# A helical minibinder against a Clonostachys lumazine-binding protein

The starting design is an 81-residue minibinder directed at a lumazine-binding protein from Clonostachys, or possibly one domain of it. All structures and outcomes described here are computed, and none has been measured.

Target sequence: MTSNAKPIPTAEYDAVIAAAQHYFDSLKKADRGLLEDAFHEDATMTGWFLNGTLSKGSYRDLYGYYKAYGPAVDIKARADVIGMTPTTAVVRAEMEGTPDNPYVDFLTLIKVDGKWKIISKVFHAYEKQ

Starting binder sequence: SEEERIAEQIRLLGVFAAHAAKKVKEAEDNPGVDPDEAKTDVLALKYKLNPFFTSPPLIKILQSLLDSAIGKLEEIKRRRQ

The two are predicted to dock like this:
Amino acid sequence: MTSNAKPIPTAEYDAVIAAAQHYFDSLKKADRGLLEDAFHEDATMTGWFLNGTLSKGSYRDLYGYYKAYGPAVDIKARADVIGMTPTTAVVRAEMEGTPDNPYVDFLTLIKVDGKWKIISKVFHAYEKQ
Amino acid sequence: SEEERIAEQIRLLGVFAAHAAKKVKEAEDNPGVDPDEAKTDVLALKYKLNPFFTSPPLIKILQSLLDSAIGKLEEIKRRRQ
Repeated sequence: MTSNAKPIPTAEYDAVIAAAQHYFDSLKKADRGLLEDAFHEDATMTGWFLNGTLSKGSYRDLYGYYKAYGPAVDIKARADVIGMTPTTAVVRAEMEGTPDNPYVDFLTLIKVDGKWKIISKVFHAYEKQ
Repeated sequence: SEEERIAEQIRLLGVFAAHAAKKVKEAEDNPGVDPDEAKTDVLALKYKLNPFFTSPPLIKILQSLLDSAIGKLEEIKRRRQ
């Protein structure tokens, strides 16, 4: 016999979006606690800045970003789930109004102990218009 | 001019190098200095200065100085554990 059960309920998509929202809220408030709520302890962050510098390291490098720029009070952010399995997700995160320049992140999430956590952030920096 | 842009980037590189060295020395000399916060301070300055760099050799030097400072701060943290 084969199962025709729906593999991913809508509530799981909502939970993944909520995790991304904690990340956006952390940027808006420059709040390390909200950032730590959204990211897995071992999460990494990698991407190219506009000048061709490759940033790589822990997601905690964002503490330096918060210290440099403060809260992104005018941030406009959008998360779209572009991939899902029962334990993994991919989110396209679009951010405008950040103090330096706009970004798009591809966030990979993993479900650990019933909670969705960002395990990898790969970002692209766009020119400020 | 290109010469003026490069000269400014060299000055900014010197600012970063001095700041990073100061943060490492403060952590080396003072057990009360948190190496993770020193790393955050170095990263904060890198974020502020990075947009002004356009010369590929100077960008490589900036990244090398960052990596060196972070590595030294990570070593200090490890030794305290």

Binder helix 2 lies along a helical stretch of the target. E37 and D41 form salt bridges with target K67, and E37 also with R32. Binder T40, L43, A44, Y47 and K48 meet the target surface between D61 and Y69, with Y47 also reaching F49 on a strand. Binder N50, F53 and I59 gather around the target's loop residue N51.

Each trial makes substitutions in the reference, the best design so far, and is compared with it.

## Helix 2 and the target's helical face

Trial 1 combines T40M, Y47H and K48L and ranks far lower than the reference. The variant has no reliable pose. Binder Y47 normally rests against target F49, G64 and Y65 and hydrogen-bonds to the Y69 backbone. Histidine may be too short for that role, though its effect cannot be separated from the others.

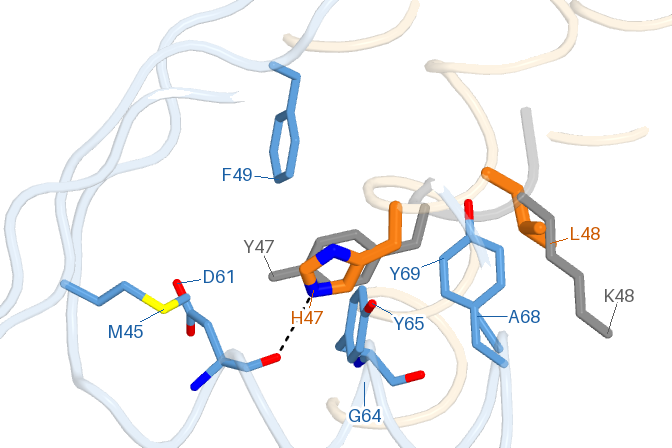
Y47H and K48L near target F49, Y65, A68 and Y69, with old side chains in gray, new ones in orange and target residues in blue. Dashes in these pictures mark polar contacts in a single prediction; the text counts only contacts that most of the models share.

In trial 2, L43Y has a negative predicted effect. The tyrosine keeps leucine's contact with target D61 and adds a hydrogen bond to it, while binder F53 loses its backbone hydrogen bond to target N51. The larger ring may shift the helix enough to offset the new bond.

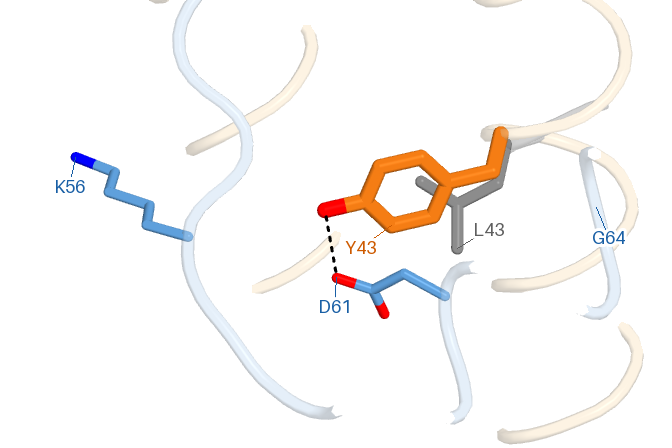
L43Y with target K56, D61 and G64.

Trial 3 introduces E37M, L43H and A44M, and the predicted effect is strongly negative. No dependable pose emerges. Methionine cannot make E37's salt bridges to target R32 and K67, and at position 44 it adds bulk where alanine sits close to target G64, K67 and A68. Either could contribute.

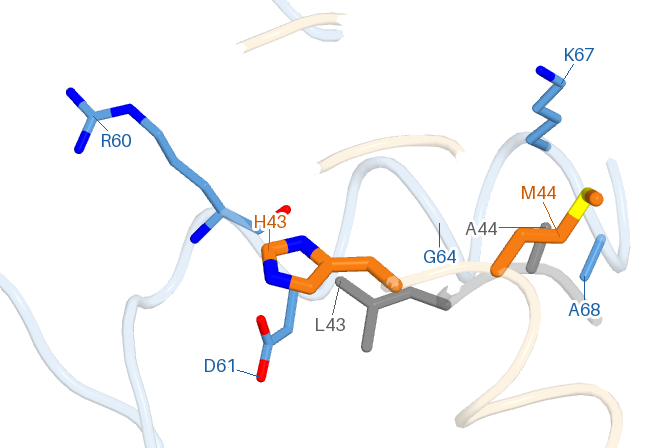
A44M and L43H with target D61, G64, K67 and A68.

With A44V, Y47N and N50V, trial 4 ranks far lower, and its placement on the target is uncertain. The substitutions put a branched side chain at position 44, remove the ring at 47 and eliminate the amide with which N50 hydrogen-bonds to target N51 and T53.

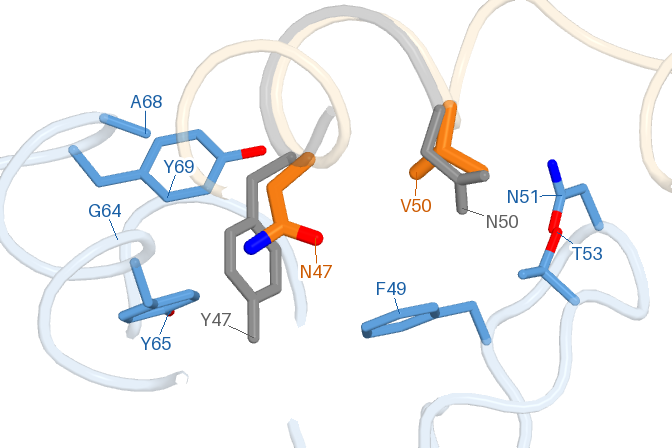
Y47N and N50V, laid onto the earlier design's pose, near target F49, N51, T53 and Y65.

Trial 5 tests E37W, A44R and K46L, with a strongly negative predicted effect. W37 only grazes target R32, R44 brings a positive charge close to target K67, and L46 has no lasting contact. Salt bridges appear from binder K39 to target D61 and from binder D67 to target K56, but apparently do not offset the disruption around K67.

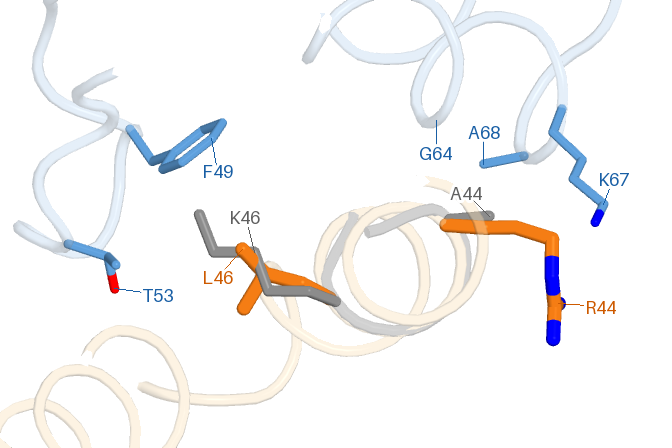
A44R and K46L with target F49, T53, G64, K67 and A68.

E37Y, A44I and Y47N, in trial 6, rank far lower and yield no trustworthy pose. The acid at 37, the small side chain at 44 and the ring at 47 are removed together, so their individual importance is unresolved. The starting design remains the reference.

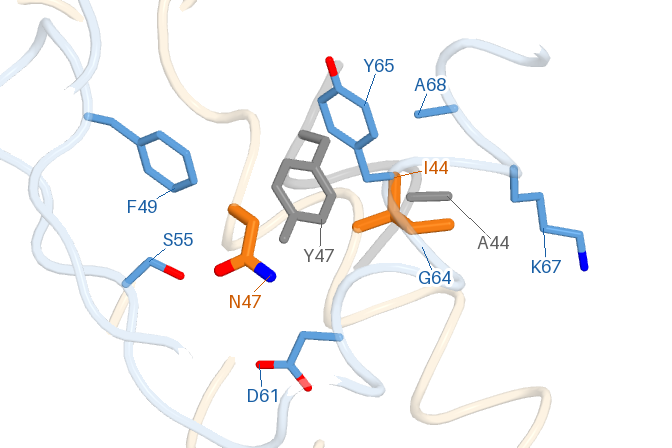
Y47N and A44I, laid onto the earlier design's pose, near target F49, G64, Y65 and A68.

Trial 7 combines H19F, T40F and I59V and ranks higher. Position 19, on helix 1, has no sustained target contact before or after. F40 extends threonine's contacts with target Y63 and K67 to R60 and D61, and V59 touches T53 as well as N51. Binder K39 pairs with target D61 and K46 hydrogen-bonds to T53, although F53 loses its bond to N51. The ring's broader coverage is a plausible cause, but is not isolated. All three substitutions are carried forward.

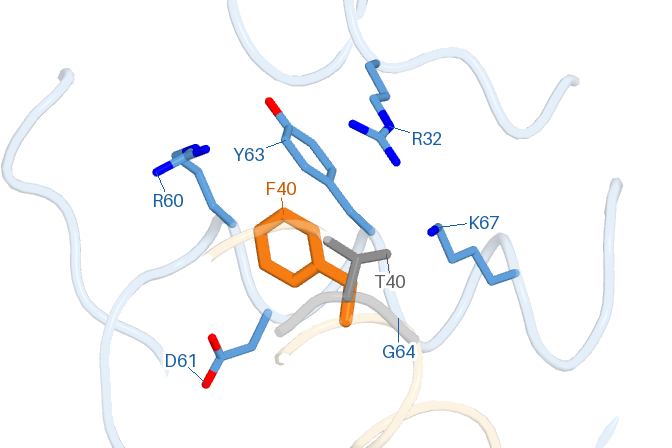
T40F with target R60, D61, Y63 and K67.

## The target's strands and N51 loop

In trial 8, K46F on helix 2 has a positive predicted effect. Lysine's hydrogen bond to target T53 gives way to a ring lying against both F49 and T53, which suggests that this strand surface favors nonpolar cover. Binder N50 hydrogen-bonds to T53, F53 regains its bond to N51, and Q63 meets target L54. Contacts from binder Y47 to A68 and N50 to N51 are reduced. This variant becomes the reference.

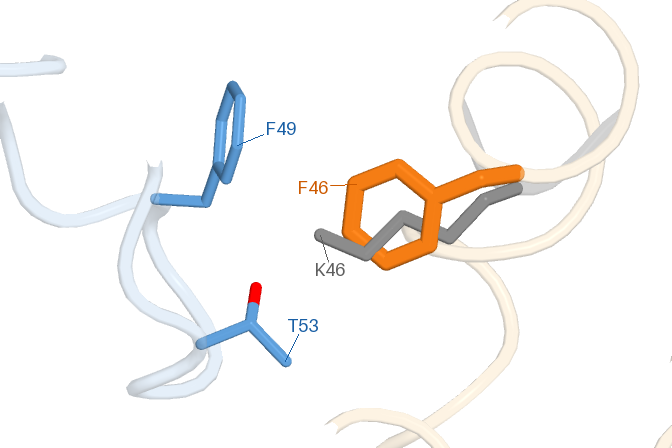
K46F with target F49 and T53.

V59E, on helix 3, ranks lower in trial 9. Glutamate still touches target N51, but binder F46 and Q63 lose their packing against T53. A charge with no partner may be poorly accommodated beside this loop.

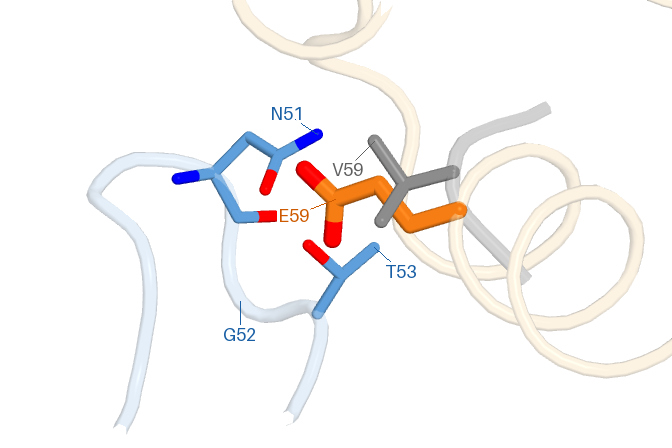
V59E with target N51, G52 and T53.

## Around target D61 and K67

Trial 10 makes F40Y, and the ranking is essentially unchanged. Both rings lie against target R60, Y63 and K67, and the added hydroxyl finds no evident partner. The reference keeps F40.

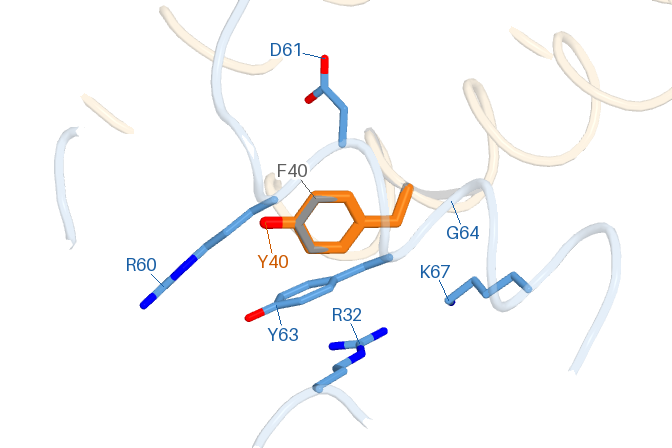
F40Y with target R60, Y63 and K67.

For D41S, A44T and D67N in trial 11, the predicted effect is strongly negative. S41 and N67 give up salt bridges to target K67 and K56, respectively. T44 hydrogen-bonds to the target G64 backbone, but binder E37 and F40 lose their contacts with K67, and F46 its contact with T53. Crowding at position 44 could displace the helix, although the lost charges may also matter.

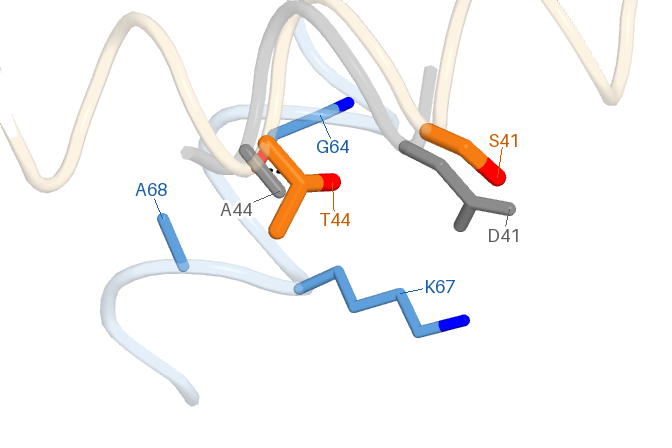
A44T and D41S with target G64, K67 and A68.

Trial 12, with K39H, F40L and F53Y, ranks far lower. H39 only brushes target D61, where lysine forms a salt bridge. L40 meets Y63 and G64 but reaches neither R60 nor K67, and binder A44 leaves G64. Y53 preserves the backbone bond to target N51, so the changes at 39 and 40 are the likelier causes.

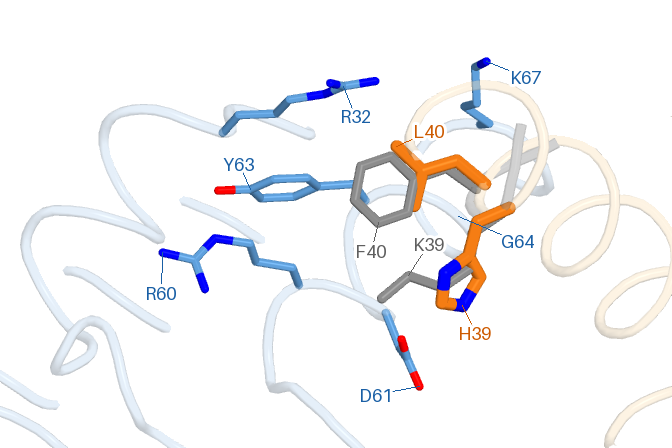
F40L and K39H with target R60, D61, Y63, G64 and K67.

## Beside target N51 and T53

N50S has a negative predicted effect in trial 13. Serine retains the hydrogen bonds to target N51 but not the one to T53, and binder F53 loses its bond to N51. New contacts from binder F40 to D61 and Y47 to Y69 do not compensate. Asparagine's longer amide probably suits bridging the loop and strand.

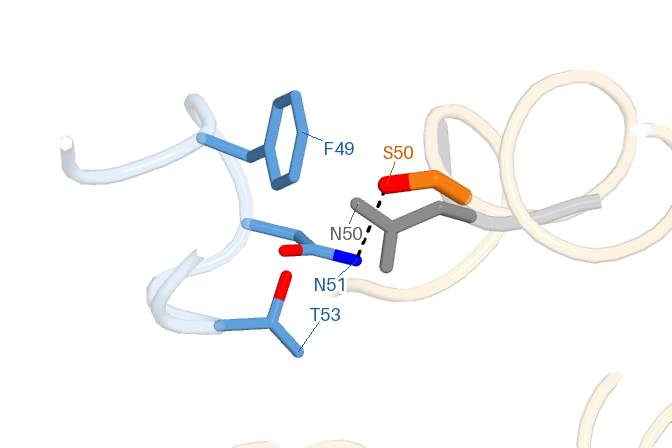
N50S with target F49, N51 and T53.

In trial 14, V59T ranks about level with the reference, which keeps valine. Threonine has a similar shape and touches target N51 and T53. Binder F46 loses contact with T53 and Q63 with L54. Since the F46 contact is dispensable here, its loss alone is unlikely to explain the V59E result.

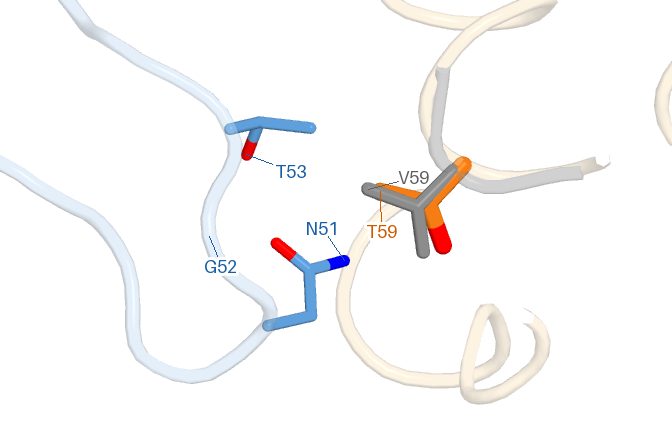
V59T with target N51, G52 and T53.

## The flanks of helices 2 and 3

Trial 15 tests K48L alone, with a neutral predicted effect, and lysine is retained. Both side chains lie against target A68 and Y69, suggesting that the hydrocarbon portion supplies the contact. This also makes K48L a less likely cause of the trial 1 result.

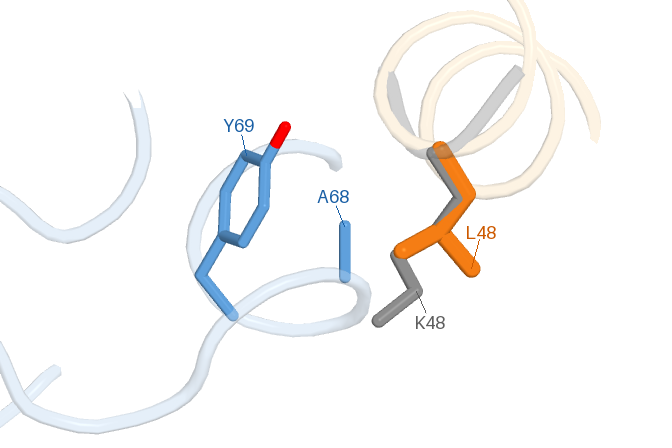
K48L with target A68 and Y69.

L43T ranks lower in trial 16. Threonine only skims target D61 and G64, the salt bridge from binder K39 to D61 disappears, and binder Q63 leaves L54. Together with L43Y, this suggests that the site prefers a nonpolar side chain of intermediate size.

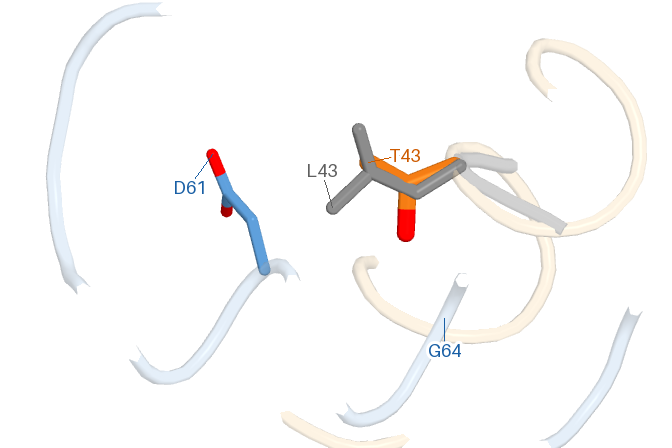
L43T with target D61 and G64.

In trial 17, K60R on helix 3 leaves the ranking much as it is and is not adopted. Neither side chain has a persistent target contact, and the charge is conserved.

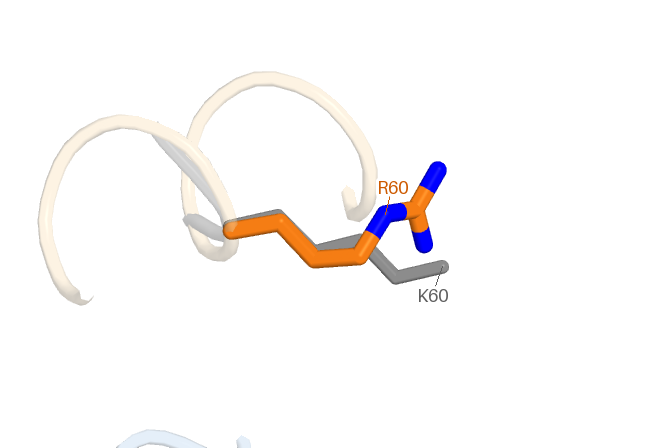
K60R, with no target residue close enough to be drawn.

Trial 18 makes D41T, with little predicted effect, and D41 is retained. Threonine scarcely reaches target K67, and the salt bridges from both binder D41 and E37 to that lysine are lost. These pairings appear dispensable here, perhaps because they are exposed to water, which points toward the other substitutions in trial 11.

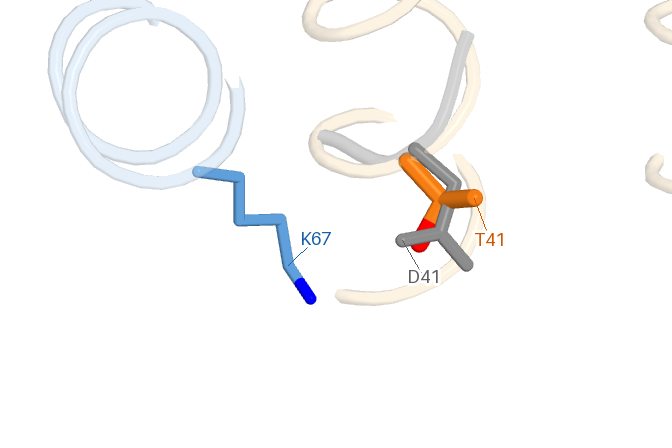
D41T with target K67.

## The complete interface

The best design is the trial 8 variant, carrying H19F, T40F, K46F and I59V. It ranks far higher than the starting design, and its interface is predicted with confidence.

Final binder sequence: SEEERIAEQIRLLGVFAAFAAKKVKEAEDNPGVDPDEAKFDVLALFYKLNPFFTSPPLVKILQSLLDSAIGKLEEIKRRRQ

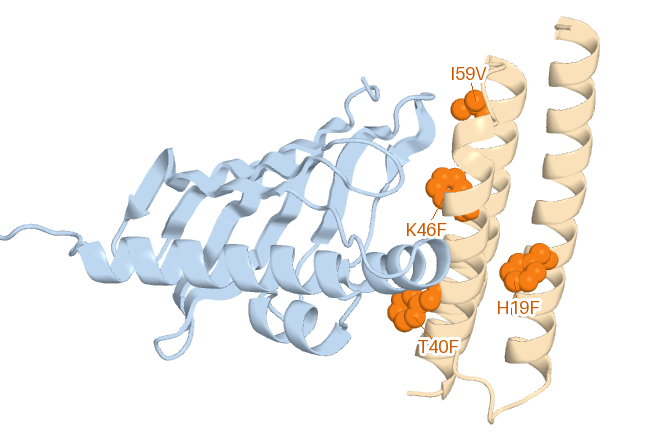
The final complex, with the target in pale blue, the binder in pale orange and side chains that differ from the start as orange spheres.

The predictions favor aromatic side chains along binder helix 2: phenylalanine or tyrosine at 40 against target R60, Y63 and K67, and phenylalanine at 46 over target F49 and T53. Between them, leucine at 43 is preferred to tyrosine or threonine. A small A44 against target G64 and an aromatic Y47 against F49 and Y65 also appear important. Every variant replacing either ranks far lower, although each carries other substitutions too.

At the target's N51 loop, the predictions favor asparagine at binder position 50, which also reaches T53, and a compact, uncharged valine or threonine at 59. Salt bridges from binder E37, K39 and D67 to target R32, D61 and K56, respectively, border the interface, but none is tested alone. Positions 41, 48 and 60 tolerate the single substitutions tried. The changes to avoid are added bulk or positive charge at 44, loss of the rings at 40, 46 or 47, a shorter side chain at 43 or 50, and glutamate at 59.